Scientist: The target is a zinc-binding protein, with this sequence: MIQRQDYRKLPIVYACSGCSSAAQTANYIALKLDRDGEAEMSCISGVGGNVAHLVNIARSGRPIIALDGCPLACTLHCLAQRRISADYHLQLHEHGVRKKYHADFDREQADRIAAEVALEARRLRTQEDSEKNVDSEPTDCRTSKSGQA

The starting antibody, with heavy and light chains each numbered sequentially, is: VH: DVQLQESGPSLVKPSQTLSLTCSVTGDSISLHEASWIRKFPGNRLEYMGYVTPSGKIHYNPSLKSRISITRDTSKNQYYLDLNSVTTEDTATYYCANNIIGYWGQGTLVTVSA VL: DIVLTQSPATLSVTPGNSVSLSCRASQSIKRVLHWYQQKSHESPRLLIKYAYRRASGIPSRFRGRGRGTRFRLSINSVETEDFGMYFCQQGEDDPITFGGGTKLEIK

The predicted pose of the binder on its target:
Amino acid sequence: MIQRQDYRKLPIVYACSGCSSAAQTANYIALKLDRDGEAEMSCISGVGGNVAHLVNIARSGRPIIALDGCPLACTLHCLAQRRISADYHLQLHEHGVRKKYHADFDREQADRIAAEVALEARRLRTQEDSEKNVDSEPTDCRTSKSGQA
Amino acid sequence: DVQLQESGPSLVKPSQTLSLTCSVTGDSISLHEASWIRKFPGNRLEYMGYVTPSGKIHYNPSLKSRISITRDTSKNQYYLDLNSVTTEDTATYYCANNIIGYWGQGTLVTVSA
Amino acid sequence: DIVLTQSPATLSVTPGNSVSLSCRASQSIKRVLHWYQQKSHESPRLLIKYAYRRASGIPSRFRGRGRGTRFRLSINSVETEDFGMYFCQQGEDDPITFGGGTKLEIK
């Protein structure tokens, strides 16, 4: 059975990848947003690697949330390689997330930050829904916007 | 919040190099890409090139033999050099933050003998 | 290079009426088309990104639509502050290119 069919209305979330607890916190938050229906997680590696389908999704015009675990901002850099800007960029180290090696991330801290990002995702979604009323083709259900991006 | 301001000479002689500076305040340029765009007297816009957050540079092929874009992250500035100018290079020059972002005020450069 | 053709070159309108500006691309640019406004003595200002998303602070009377090769910018109930130049820009393929502009002027 096909669940939720309107992923096109959600912001896209990208999270950096890496071995540190900060990078894993970013990934956890993105997954939680996806599982909670607040954003649709997509593959930052595909954007960085110039994989056409994934780049098209990133260039679909949907709002973009970028989560980075550290000041290197790898998620933001991957998007910039494809001339894509984030609508919301969060650097976790500025929100109390410490970078640790060989240690797991703080799940309770990650859950609190995820709740904050979810509010921003809803704000971006509400703005998107209002603007699409003019030019939207809500009945083009056979051809998703992700296939066109 | 983020502001860009172009500076440089308003008059350049033919065959010389046009050099412009874009000064950025309100955020670090190491996190953003920047573009140089020019507007000719007839309202035609031309995208000249951009520099990525990592410092990688991309030029419009029509200008590739004459253009140089650089940056200095310690000064939070971007630079444009355009070599061997002619009167056809008379335009208002803009820097912009992000490809589809916000533009500086612009600076008119006239190329005249 | 992807050519963007804007029409009409000049559009005269009485304030309070509505207008529609056209931008046509020489090949598909999907939805990667952006609209800018430039008033006299000002820098270009982003109005619409990705064909339909208004930039922050842009009034709702500005609406974008289209995909592929044909795009339009609508301005409902034009106000006196709306007169000026309008440019479309594509970001799908390098080099990034702009349309030739439409001048919106008072009738």

Colleague: All structures and binding outcomes here are computed predictions, not laboratory measurements.

Scientist: Light R53 in CDR-L2 forms salt bridges with target D87 and E128, rests against P63 and hydrogen-bonds to the G61 backbone. How is binding affected by light R53S?

Colleague: Very negatively, the predictions say, and no reliable pose emerges. Serine probably lacks the reach and charge to hold the two acidic residues.

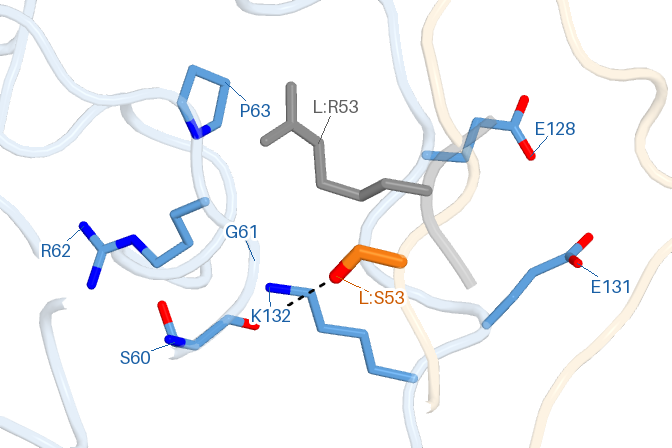
Light R53S, with the old side chain gray, the new one orange and target residues blue, including G61, P63 and E128. Here and below, any dashes link polar atoms that lie close in one sampled model; some don't hold up in repeat predictions, and the text doesn't count them.

Scientist: Light Y52 only grazes target D135. Does light Y52S with light R53T improve binding?

Colleague: No, predicted binding is worse, again without a dependable pose. Losing arginine's salt bridges is a plausible cause, though this variant cannot separate the replacements.

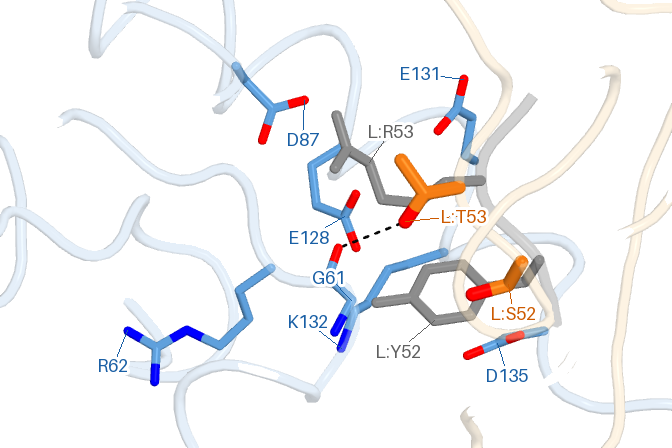
Light R53T and Y52S, with target D87, E128 and D135.

Scientist: Heavy I99 in CDR-H3 lies against target R83. Evaluate heavy I99V: better binder, worse or equivalent?

Colleague: Equivalent, as modelled. The shorter valine only brushes R83, but the pose shifts and heavy S54 gains a hydrogen bond to target Q81, perhaps compensating. The starting design stays.

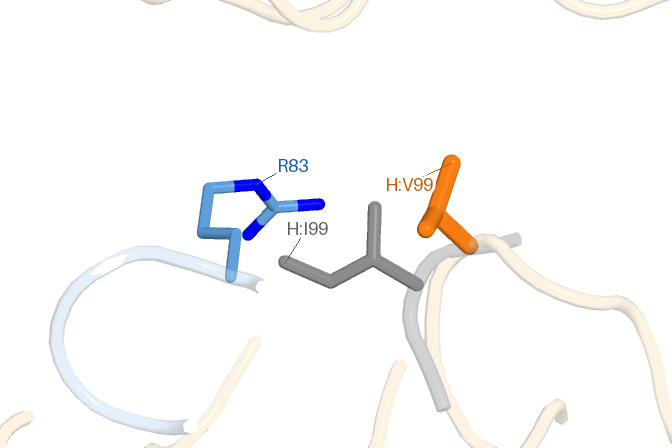
Heavy I99V, with target R83.

Scientist: Heavy Y50 also lies against target R83, while heavy N98 skims target S85. What is expected of heavy Y50H with N98M, relative to the running best?

Colleague: Likely comparable binding. Histidine keeps a ring against R83, and methionine hardly reaches it. The shifted pose loses light D94's salt bridge to R83, apparently at little cost.

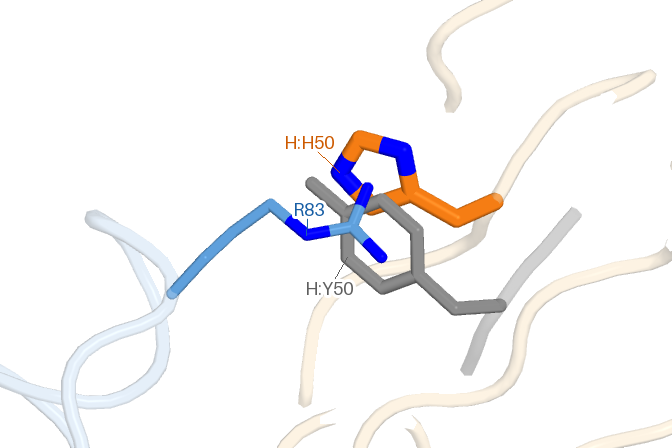
Heavy Y50H, with target R83.

Scientist: Light I96 in CDR-L3 contacts target R83, and light Y52 grazes target D135. Characterise the outcome of light Y52K with I96E.

Colleague: Essentially unchanged predicted binding. Glutamate pairs with R83 while light D94 loses its own bridge, so one may simply substitute for the other. Lysine only brushes target E131 and D135.

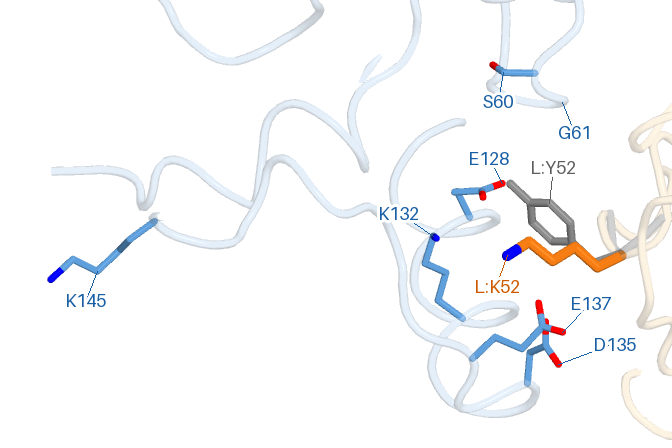
Light Y52K, with target E128, K132 and D135.

Scientist: Heavy G101 in CDR-H3 has no lasting target contact. How does heavy G101R affect binding?

Colleague: Positively, by prediction, making this the running best. Arginine only skims target D87, but the pose shifts, and light R31 and R63 form salt bridges with target D135 and E131. The benefit may therefore be indirect.

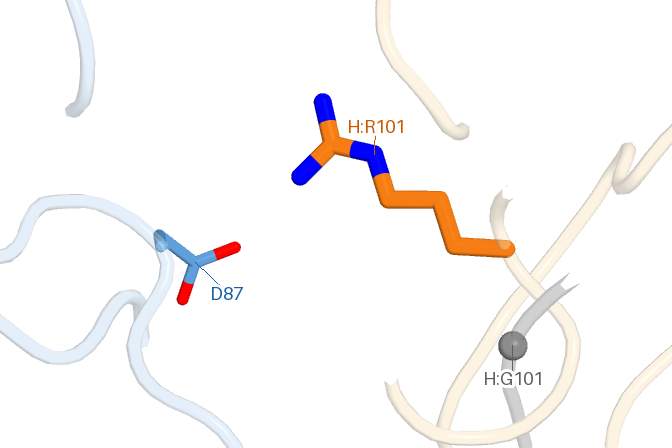
Heavy G101R, with target D87.

Scientist: Light R31 in CDR-L1 now pairs with target D135, and light R53 still bridges target D87 and E128. Does light R31H with R53Y improve binding?

Colleague: No, computed binding is worse. In a shifted pose, histidine hydrogen-bonds to the target R59 backbone, and tyrosine meets target G61, R62 and K132. These contacts apparently cannot make up for the lost charge pairs.

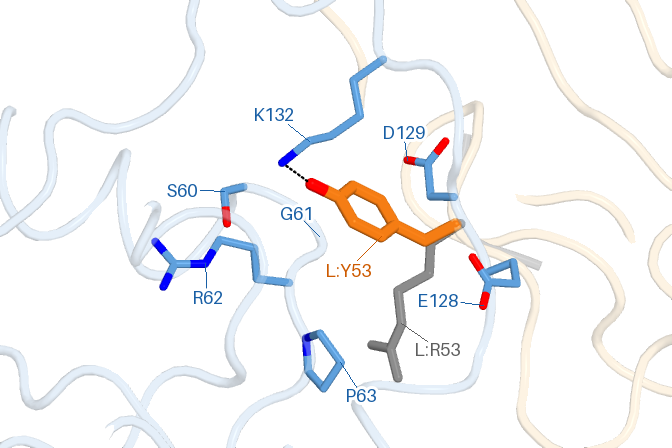
Light R53Y, with target G61, R62 and K132.

Scientist: Heavy E33 in CDR-H1 forms a salt bridge with target R83, and heavy I99 now rests on target I84 and S85. Is heavy E33I with I99V better, worse or equivalent?

Colleague: A better binder in the predictions, and both replacements carry forward. I33 fits against target A80 and R83, V99 meets R83, and the light G91 and E92 backbones hydrogen-bond to R83. Nonpolar contact may suit arginine's long stem. I99V alone was neutral, which points toward E33I, but that was in a different background.

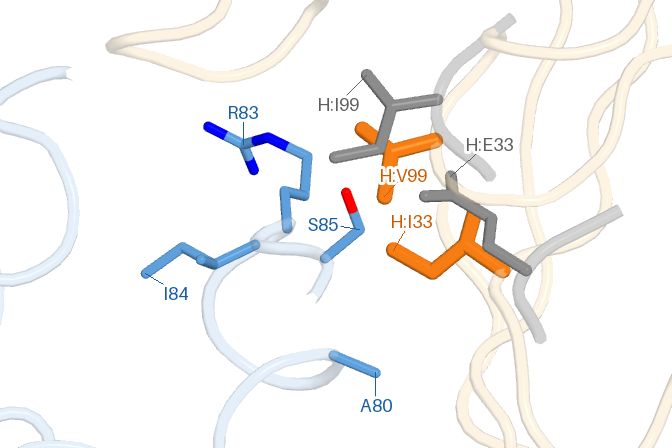
Heavy E33I and I99V, with target A80, R83, I84 and S85.

Scientist: Light R53 retains target P63, D87 and E128. What is expected of light R53T alone, against the running best?

Colleague: Likely impaired binding. The pose moves, and threonine touches target G61 and hydrogen-bonds to its backbone, but neither salt bridge survives. This isolated replacement supports the importance of a long, positive side chain here.

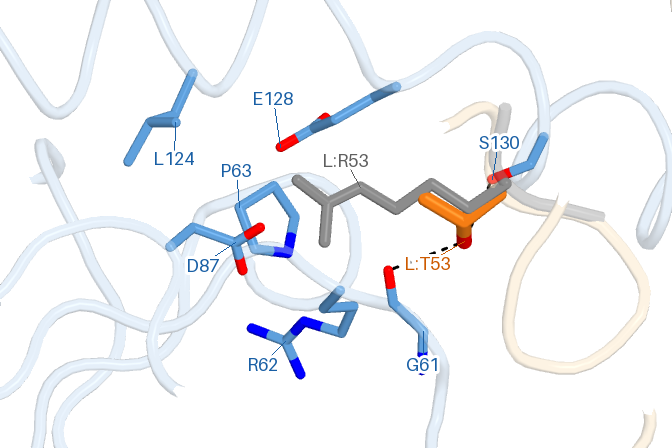
Light R53T, with target G61, P63, D87 and E128.

Scientist: Heavy L31 sits against target L76, and light R31 pairs with target D135. Characterise heavy L31W with light R31F.

Colleague: Severely impaired predicted binding, with no trustworthy pose. Tryptophan may crowd the helix carrying L76, and phenylalanine cannot form a salt bridge. Either or both could be responsible.

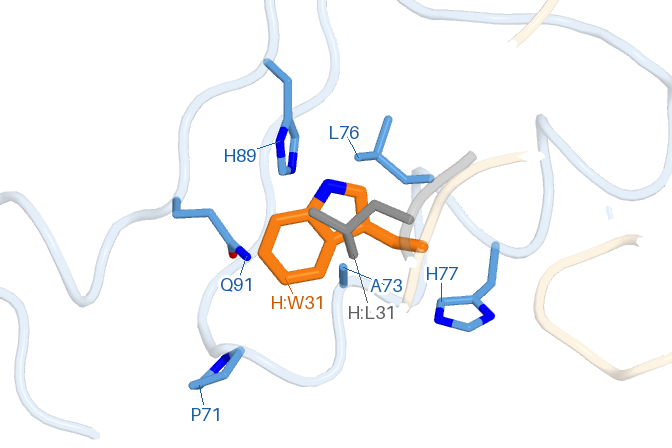
Heavy L31W, with target A73, L76 and H77.

Scientist: Light E92 pairs with target R59, and its backbone hydrogen-bonds to target R83. How is binding affected by light E92L with R53Y, at the position bridging D87 and E128?

Colleague: Very negatively in the modelling, which finds no convincing pose. Both light residues lose their charges, so giving up salt bridges at two sites probably costs too much.

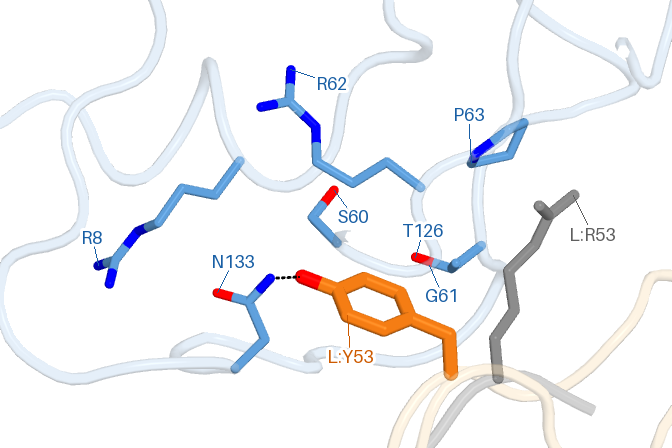
Light R53Y, with target G61, R62 and P63.

Scientist: Does light R53P, at that same position beside target P63, D87 and E128, improve binding?

Colleague: No, predicted binding is far worse. The pose shifts, and proline contacts just target G61. It offers no charge, and its rigid backbone may also distort CDR-L2.

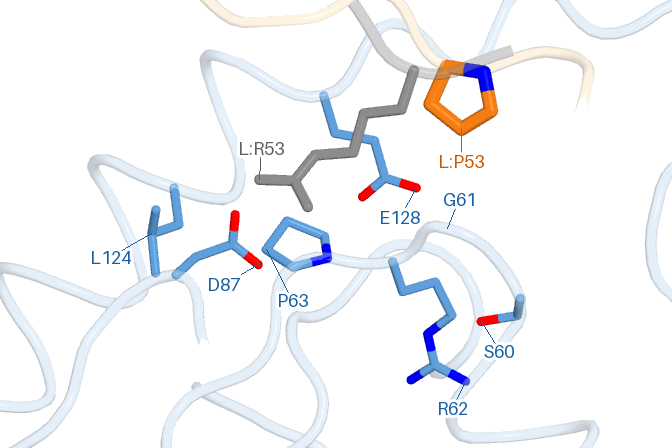
Light R53P, with target G61, P63, D87 and E128.

Scientist: Light R31 pairs with target D135, and the light G91 backbone hydrogen-bonds to target R83. Is light R31K with G91K better, worse or equivalent?

Colleague: A worse binder, as computed. K91 keeps the backbone bond, but K31 loses the bridge and only brushes target S60 and S136. Positive charge alone may not suffice at light 31, or lysine may be unwelcome near R83.

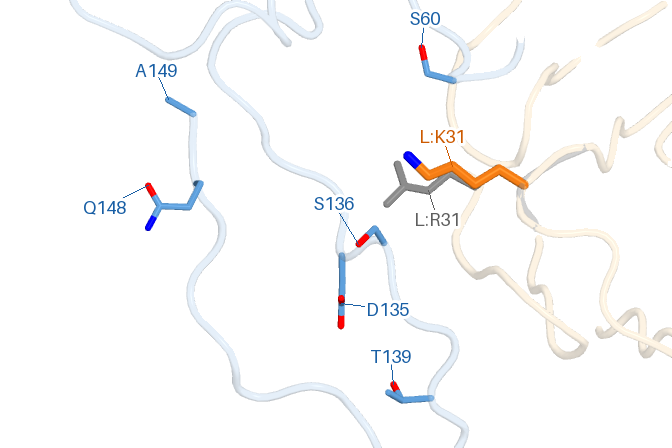
Light R31K, with target S60, D135 and S136.

Scientist: Light I29 in CDR-L1 makes no consistent target contact. What is expected of light I29V?

Colleague: Likely comparable to the running best, which stays. Valine makes no consistent contact either. The pose shifts and light R54 loses its bonds to target S130 and E131, suggesting that these are dispensable.

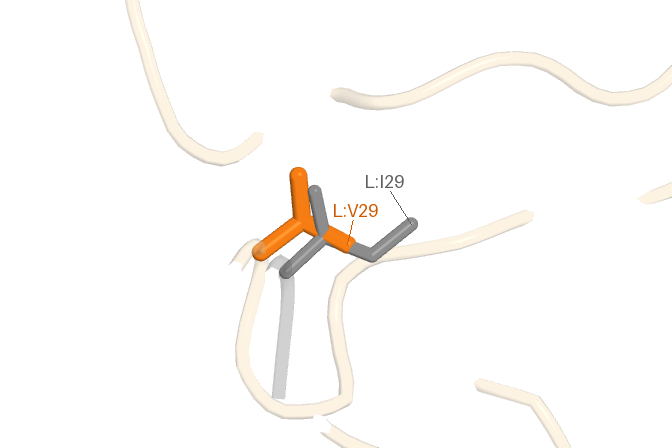
Light I29V, with no target residue close enough to draw.

Scientist: Heavy T52 in CDR-H2 skims target A80 and Q81, while heavy I100 has no stable contact. Characterise heavy T52L with I100D.

Colleague: Improved predicted binding, giving a new running best. Leucine settles against Q81, aspartate pairs with target R83, and heavy Y47 takes over from heavy Y50 in hydrogen-bonding to R83. Fuller packing and charge pairing could both contribute.

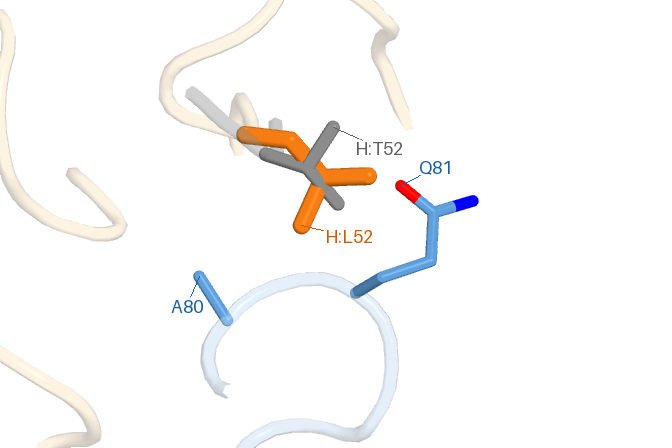
Heavy T52L, with target A80 and Q81.

Scientist: Heavy I33 lies against target A80 and R83, and light Y52 now has no lasting contact. How does heavy I33E with light Y52R affect binding?

Colleague: Negatively, by prediction, although glutamate pairs with R83 and arginine with target D135. Light R54 loses its bridge to target E131. Perhaps isoleucine's packing is worth more than another acid when heavy D100 already serves R83, but neither replacement is isolated.

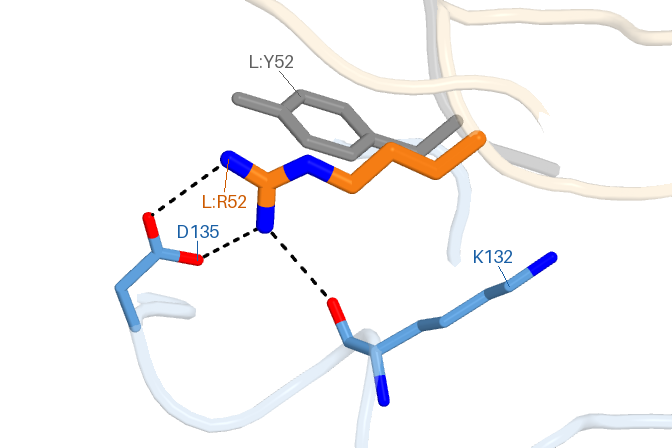
Light Y52R, with target K132 and D135.

Scientist: Which design is best overall?

Colleague: The one carrying heavy E33I, T52L, I99V, I100D and G101R, with the light chain unchanged. It has a confidently modelled interface and is predicted to bind far better than the start.

Its sequence is: VH: DVQLQESGPSLVKPSQTLSLTCSVTGDSISLHIASWIRKFPGNRLEYMGYVLPSGKIHYNPSLKSRISITRDTSKNQYYLDLNSVTTEDTATYYCANNVDRYWGQGTLVTVSA VL: DIVLTQSPATLSVTPGNSVSLSCRASQSIKRVLHWYQQKSHESPRLLIKYAYRRASGIPSRFRGRGRGTRFRLSINSVETEDFGMYFCQQGEDDPITFGGGTKLEIK

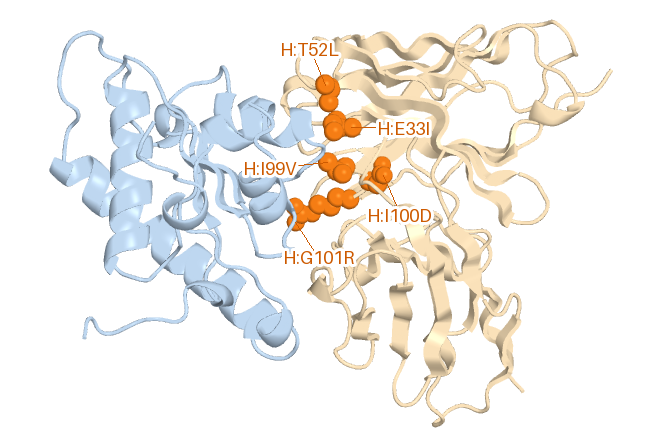
The final complex, with the target pale blue, the binder pale orange and the changed side chains as orange spheres.

Scientist: What does this target want from a binder?

Colleague: The predictions most clearly favor arginine at light 53, reaching target D87 and E128. Every variant replacing it fares worse. They also favor keeping light R31 near target D135 and light E92 paired with target R59, though that evidence comes from combined replacements.

Around target R83, they favor nonpolar side chains at heavy 33 and 99 and light 96, with aspartate at heavy 100. Leucines at heavy 31 and 52 cover target L76 and Q81, and heavy R101 hydrogen-bonds to the target A86 backbone.

They argue against uncharged residues at light 53 and, more tentatively, against tryptophan at heavy 31, lysine at light 91 and glutamate at heavy 33. Adding a salt bridge does not reliably improve predicted binding when it displaces packing or another charge pair.